Q: Which residue stands out at this site?

A: A target phenylalanine, which several binder side chains surround in the starting complex.

Q: The target is a DUF937 domain-containing protein from Saprospirales: MDNIFNLIQQQLTPDVIATLSKQIRSDEATTATAAQGAISAIVGALSKESANPAKASSLLGALDRDHDGSILNDVVGLLSGSSSAANSRSNNGLGILEHLLGGNTNNIVAMLSQGTGLDFLKSGKLLQLLAPIVMGSLGKAKTQNVVNQNNVFDFLSGSVKQAAGERKELSMIEKILDSDGDGSVMDDVAGMGMKFLGGLLRR

The starting binder is a nanobody, numbered sequentially rather than by an antibody scheme: QLQLVESGGGLVQAGGSLRLSCTASGSFNVMGWFRQGPGKEREFVAYIFIERGYTYYADSVKGRFTISRDNAKNTLYLQMNSLKSEDTAVYYCAAPGSNSILDAVWGKGTRVTVSS

The predicted pose of the binder on its target:
Amino acid sequence: MDNIFNLIQQQLTPDVIATLSKQIRSDEATTATAAQGAISAIVGALSKESANPAKASSLLGALDRDHDGSILNDVVGLLSGSSSAANSRSNNGLGILEHLLGGNTNNIVAMLSQGTGLDFLKSGKLLQLLAPIVMGSLGKAKTQNVVNQNNVFDFLSGSVKQAAGERKELSMIEKILDSDGDGSVMDDVAGMGMKFLGGLLRR
Amino acid sequence: QLQLVESGGGLVQAGGSLRLSCTASGSFNVMGWFRQGPGKEREFVAYIFIERGYTYYADSVKGRFTISRDNAKNTLYLQMNSLKSEDTAVYYCAAPGSNSILDAVWGKGTRVTVSS
Repeated sequence: MDNIFNLIQQQLTPDVIATLSKQIRSDEATTATAAQGAISAIVGALSKESANPAKASSLLGALDRDHDGSILNDVVGLLSGSSSAANSRSNNGLGILEHLLGGNTNNIVAMLSQGTGLDFLKSGKLLQLLAPIVMGSLGKAKTQNVVNQNNVFDFLSGSVKQAAGERKELSMIEKILDSDGDGSVMDDVAGMGMKFLGGLLRR
Repeated sequence: QLQLVESGGGLVQAGGSLRLSCTASGSFNVMGWFRQGPGKEREFVAYIFIERGYTYYADSVKGRFTISRDNAKNTLYLQMNSLKSEDTAVYYCAAPGSNSILDAVWGKGTRVTVSS
């Protein structure tokens, strides 16, 4: 059974990476590394959100209203603003991330910036651009009856557990999200050094 | 309201030194210096993590620039030594926003010109 990371990776074609690279004004190698870190942060936040039954129900409602997976039919057009879906509720990356990250926003952006060498604005923009793609992938899983009210937490947390060996940043992301905005967690992030995501993802 | 105000820019001879200051009106977990040279993209210069004071530098400035802070004055510094003409830029103080992913807090910038 595929996990959510595998579903999202299907959307990260060379053309998608090139489009993201243009939008954030970074080289494609840095952009590809940063995209993986951003996806880990968004999936980690979704997994944490889904642990609360009321929040899980709200998430599934949002998927039904706004994220049926159709945004994935033209991801390049979505990212470049040339698709009609670019102005839809399903392409509300800022709103998605404000809800999921809340008071952890600055620490997640700082972690991603340190891990990639991108500045804060570029890191934030990359998160904003990828959030609808992650939500669309989850919504497609719901439309295909892989995900439902009874299993959404198990699906997301299982995906995180399955990926933890390959995506070592997930444990740091969990610590940041559990810190509720406390800056002291960033000492652990600082200890990982500059551009640490390149080392973790390249092996 | 969260604000960052830079000062200390000016004209300096190559090989010289200059210290930039950034006064913050709020609390931040991490702050940084960035710069934008003529006709170039904005680039990272240095980060400081406020709690323990860990610092990181771009390769182009490592060993020449020192980022520091005075928590009592809520002020961030960038000591720039051994300045080169390629260090000519507008220097910005910045921090990630606390409420929105796009609310990075940026100062207006302070201009540094290094003459040969």

What kind of evidence is there?

A: All structures and binding outcomes here come from a structure prediction model, and none is measured. Each mutant is compared with its parent, the best design so far.

Q: What do N29I and G97M do to the binder?

A: Predicted affinity falls, and the mutant has no reliable pose. In the parent, N29 hydrogen-bonds to target N107, while G97 grazes target T105 and N106. Isoleucine's side chain cannot make that bond, and methionine adds bulk, so either could be responsible.

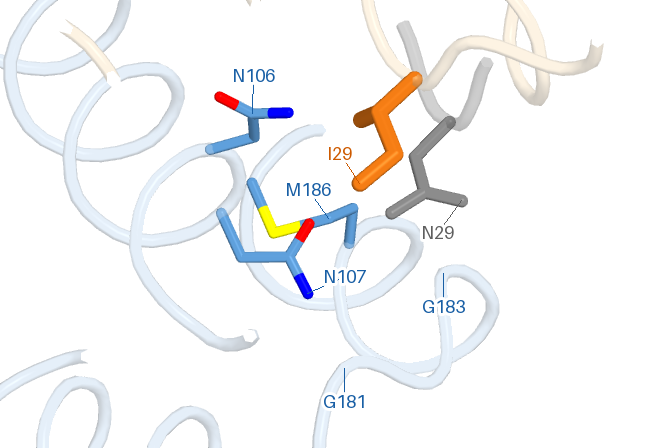
Binder N29I near target N106, N107 and G183, with the old side chain gray, the new one orange and target residues blue. The close-ups each come from a single predicted structure, whose polar contacts are dashed; the description keeps to bonds found in a majority of the models.

Q: And Y47N with L102Y?

A: This is a poorer predicted binder. The parent's Y47 lies against target S113, F120 and M194, and its L102 meets target L94 and Q128. Asparagine offers less nonpolar surface, and tyrosine may be too large at 102, but the mutant's placement is uncertain.

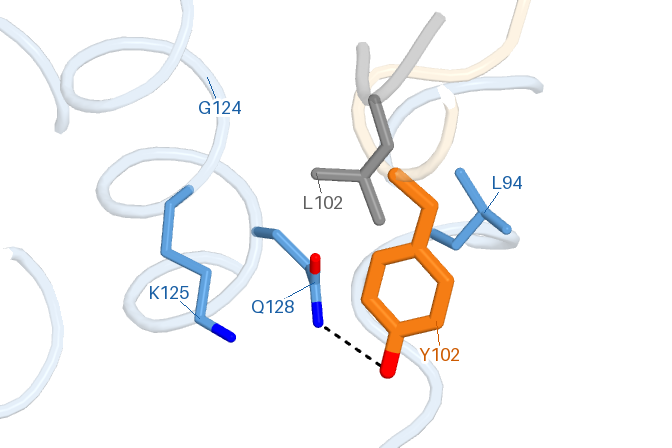
Binder L102Y beside target L94, G124, K125 and Q128.

Q: How about Y56T and A95F?

A: They bring a predicted loss, with no dependable pose. Binder Y56 originally hydrogen-bonds to the target's A190 backbone and rests on its G193 and M194, a reach threonine probably lacks. Binder A95 only brushes target F120, and a ring there might crowd it.

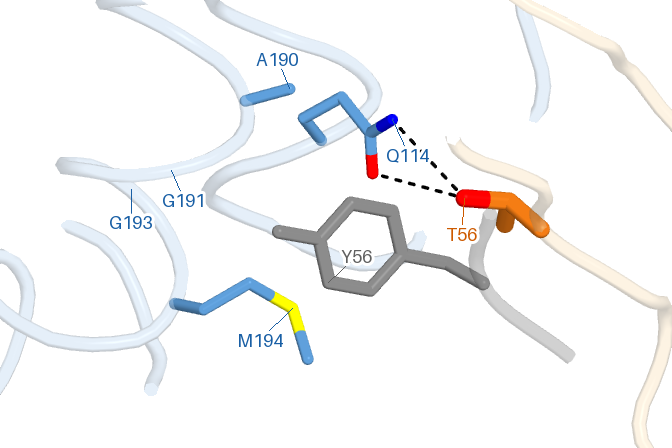
Binder Y56T with target A190, G193 and M194.

Q: What happens with Y47R and L102E?

A: Predicted affinity drops. Both mutations put charges where the parent uses uncharged side chains to cover target F120, M194 and L94. Burying charge against such greasy residues is usually costly, a plausible reason, though the new contacts cannot be assigned.

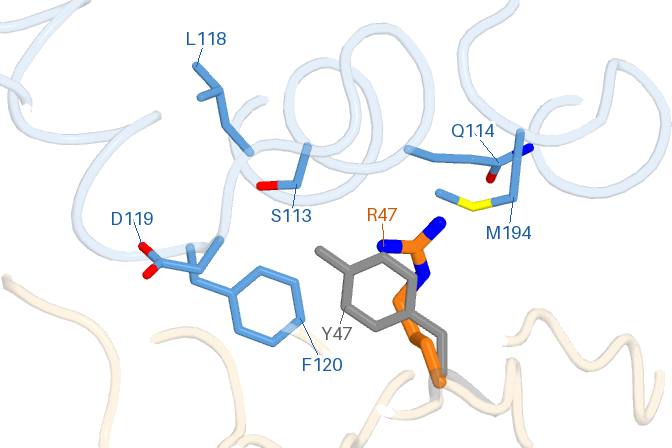
Binder Y47R, overlaid on the parent's pose, near target S113, F120 and M194.

Q: What about E51A plus P96Y?

A: The mutant is a poorer predicted binder and lacks a convincing pose. In the parent, E51 touches target S184, and P96 nestles among target N106, V109 and F120. Tyrosine may overfill that space, but its effect cannot be separated from the alanine's.

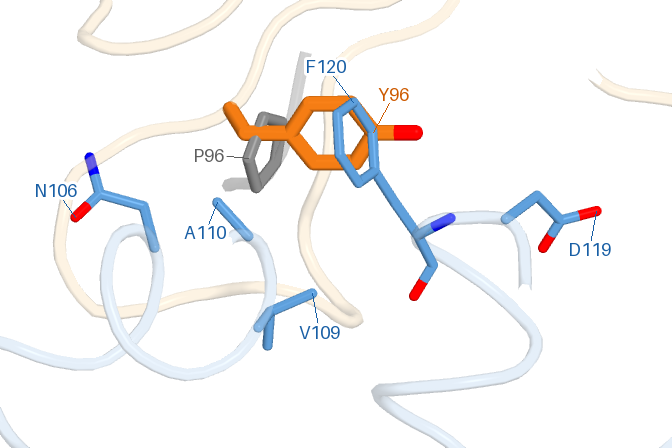
Binder P96Y, laid onto the parent's pose, among target N106, V109 and F120.

Q: How do Y47S, S100K and I101Q fare together?

A: They give a predicted loss, and the pose is unresolved. Serine removes the binder's Y47 ring. Lysine replaces a serine that hydrogen-bonds to target E98. Glutamine brings a polar amide where binder I101 fits among target L97, V109 and L127, a patch that probably prefers hydrocarbon.

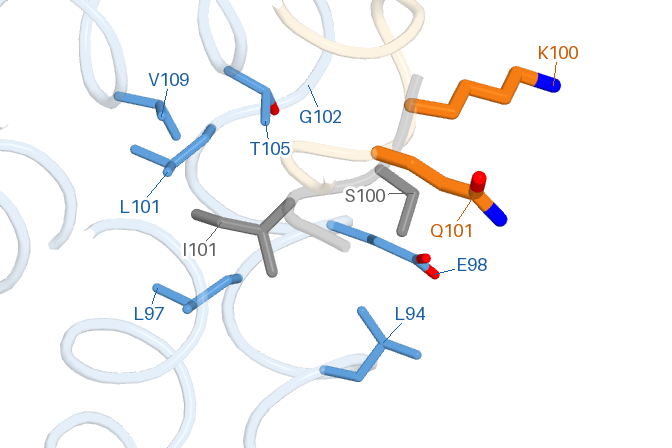
Binder I101Q and S100K, placed on the parent's pose, with target L97, E98, T105 and V109.

Q: And two leucines, E51L and R52L?

A: Predicted affinity falls. The parent's E51 contacts target S184, and its R52 forms a salt bridge with target D187. Leucine cannot pair with that charge, which may explain the result, although there is no trustworthy pose to check.

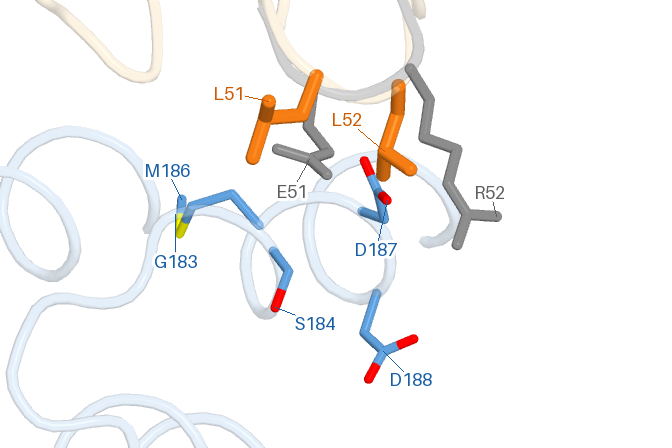
Binder E51L and R52L, superimposed on the parent's pose, near target S184 and D187.

Q: What comes of Y54N and S100W?

A: A poorer predicted binder, whose contacts are uncertain. Binder Y54 originally leans on target D187 and A190, and binder S100 bonds to target E98. The mutant gives up a packing ring and swaps a small hydroxyl group for a bulky indole, and either might hurt.

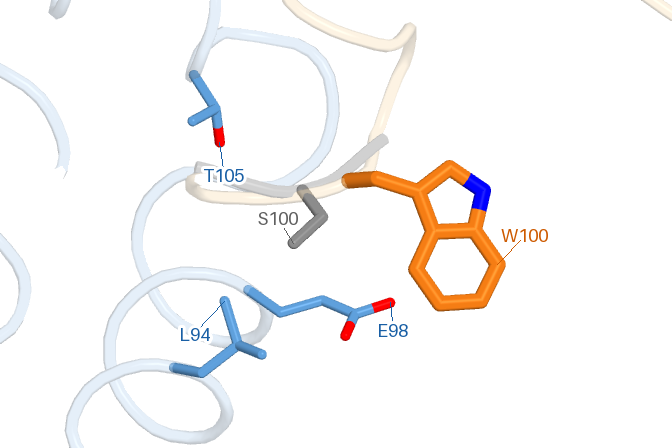
Binder S100W alongside target L94, E98 and T105.

Q: What about R52F with P96L?

A: That is a predicted loss with no settled pose, so the starting design is still the parent. Phenylalanine cannot keep the salt bridge to target D187, while leucine alters the side chain facing target N106, V109 and F120. Both mutants lacking R52 fare worse, suggesting its charge matters, though neither isolates it.

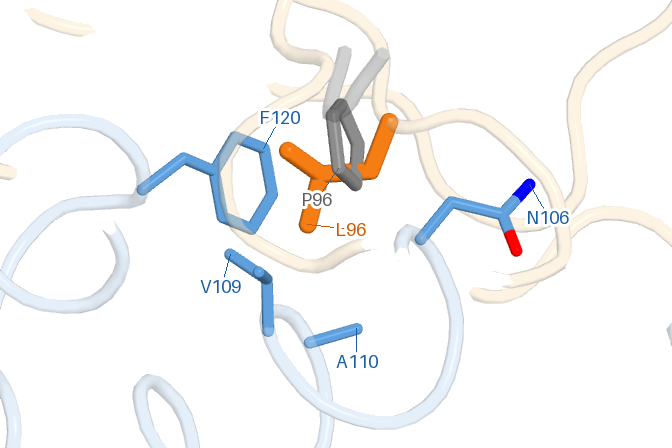
Binder P96L, overlaid on the parent's pose, beside target N106, V109 and F120.

Q: What do V30I and L102V do?

A: Predicted affinity rises sharply, and this mutant becomes the parent. Binder V30 hardly reaches target F120, whereas I30, one carbon larger, packs against it. The shorter binder V102 keeps target Q128 but lets go of target L94.

The pose also shifts. Binder F34 gains target L121, binder Y47 trades target F120 for D119 and a bond to the S113 backbone, and binder F49 leaves target M186 and A190. A snugger fit around F120 is plausible, but neither mutation can take sole credit.

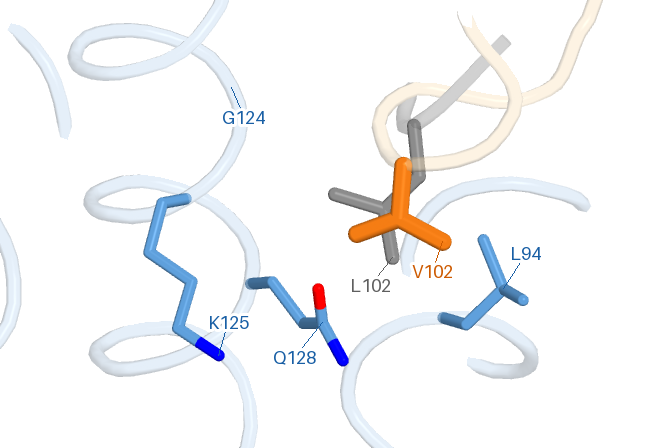
Binder L102V with target L94, G124, K125 and Q128.

Q: How does that parent take Y56K, G97R and I101P?

A: It becomes a poorer predicted binder, so these are not kept. Binder Y56's packing against target G117, M194 and K195 gives way to lysine hydrogen bonds with the target backbone at S113, T116 and L118. Binder G97's backbone bond to target N106 disappears, with arginine only skimming that residue. In the shifted pose, binder P101 gains target L94 but loses target V109, G124 and L127. The new bonds may not repay the lost packing.

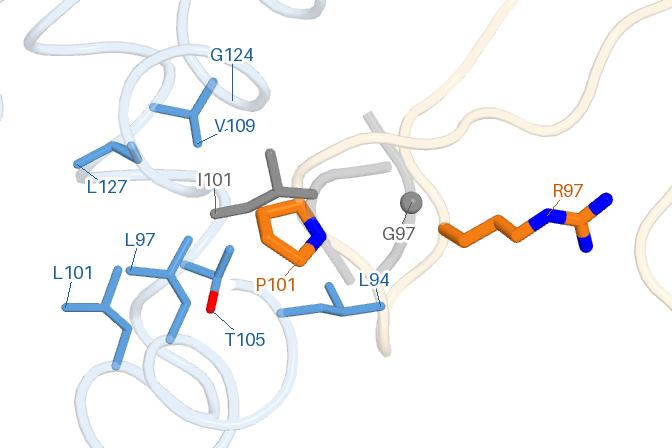
Binder I101P and G97R near target L94, L97, T105 and V109.

Q: And Y54V with P96T?

A: The predicted loss is large. Binder Y54 bonds to the target's A190 backbone and covers its A190 and M194, while valine scarcely reaches target Q114 and M186. Binder T96 keeps proline's contact with target F120 but not with target N106. Binder N29 and Y47 also lose hydrogen bonds. Valine seems too short to replace the ring, though threonine may contribute.

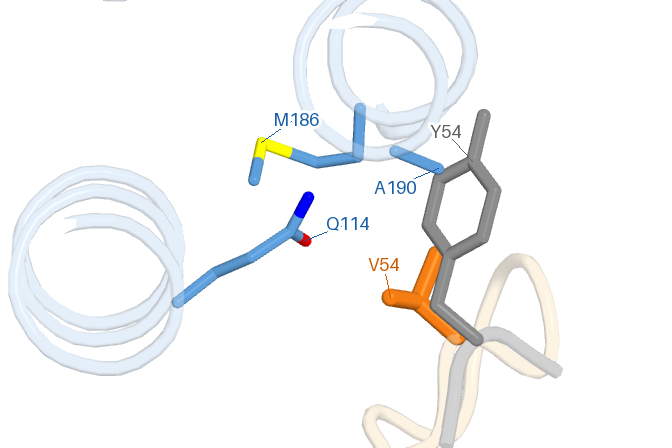
Binder Y54V, with the parent laid onto the new pose, near target Q114, M186 and A190.

Q: What about P96S and S98R?

A: Predicted affinity falls steeply, and the binder sits differently. Binder S98 has only a glancing contact with target N106, whereas R98 forms a salt bridge with target E98. But binder S96 has no stable contact, where proline meets target N106 and F120. The new charge pair apparently cannot offset the lost packing and altered pose.

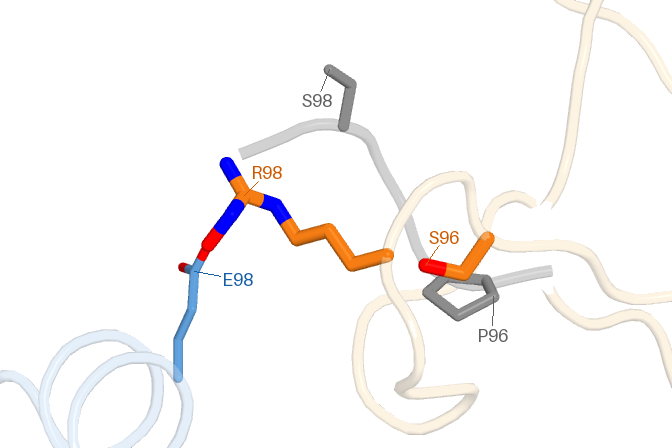
Binder S98R and P96S, with the parent laid onto the new pose, and target E98.

Q: What happens with E51S and I101P?

A: This is a better predicted binder, and both mutations carry forward. The parent's E51 sits near target D187, negative beside negative, and serine replaces that likely repulsion with a hydrogen bond. Binder P101 swaps target V109 for L94 while keeping target L97, T105, G124 and L127. Binder Y54 and Y56 also gain contacts with target Q114. Charge relief is an appealing explanation, but I101P, seen in both a gain and a loss, has no isolated effect to compare.

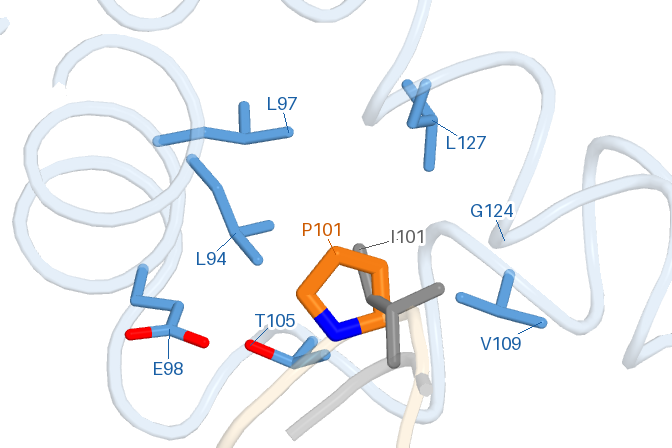
Binder I101P among target L94, L97, T105, G124 and L127.

Q: And P96L, S98K and N99E?

A: They produce a predicted gain and a new parent. Binder L96 rests against target F120, as proline does. Binder K98, like the serine before it, only grazes the target, and binder E99 loses asparagine's faint contacts. These changes do not explain the gain, although the pose shifts and binder N29 and I30 engage target N106. Leucine is evidently tolerated at 96 here, which points toward R52F in the earlier pairing, albeit on a different parent.

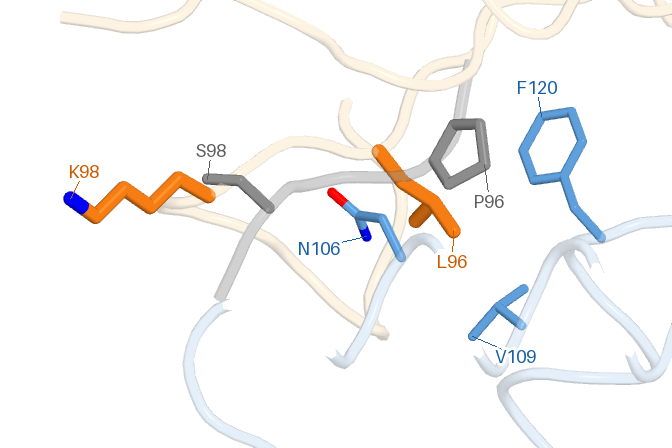
Binder P96L and S98K with target N106, V109 and F120.

Q: Which design is best overall?

A: That one, carrying V30I, E51S, P96L, S98K, N99E, I101P and L102V. It is a far better predicted binder than the start, with a confidently modelled interface.

Its sequence is: QLQLVESGGGLVQAGGSLRLSCTASGSFNIMGWFRQGPGKEREFVAYIFISRGYTYYADSVKGRFTISRDNAKNTLYLQMNSLKSEDTAVYYCAALGKESPVDAVWGKGTRVTVSS

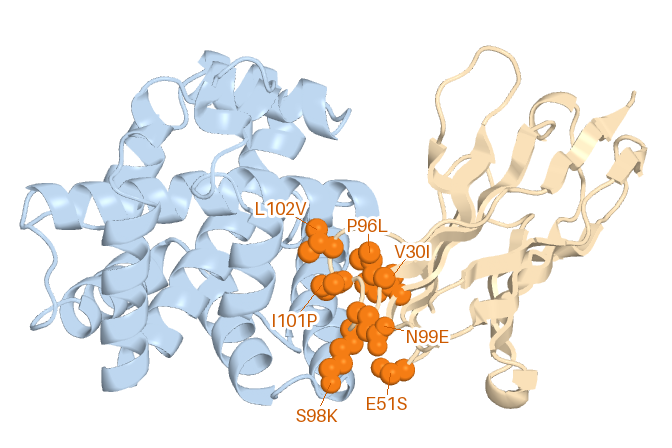
The whole final complex, with the target pale blue, the binder pale orange and side chains that differ from the start as orange spheres.

Q: So what does this target want from a binder?

A: The predictions favor nonpolar cover for target F120, supplied by binder I30, F34, Y47 and L96. They also favor compact nonpolar residues at binder 101 and 102, against target L94, L97, T105 and Q128. Near target D187, the preferred binder has arginine at 52 and a small neutral residue at 51. Binder tyrosines 54 and 56 combine packing on target A190 and M194 with hydrogen bonds, and binder N29 bonds to target N106.

Since mutations always come in groups, the cautions are inferences. The predictions disfavor replacing the binder's tyrosines at 47, 54 or 56, removing its charge at 52, putting serine, threonine or tyrosine at 96, and placing polar or bulky side chains at 101 or 102.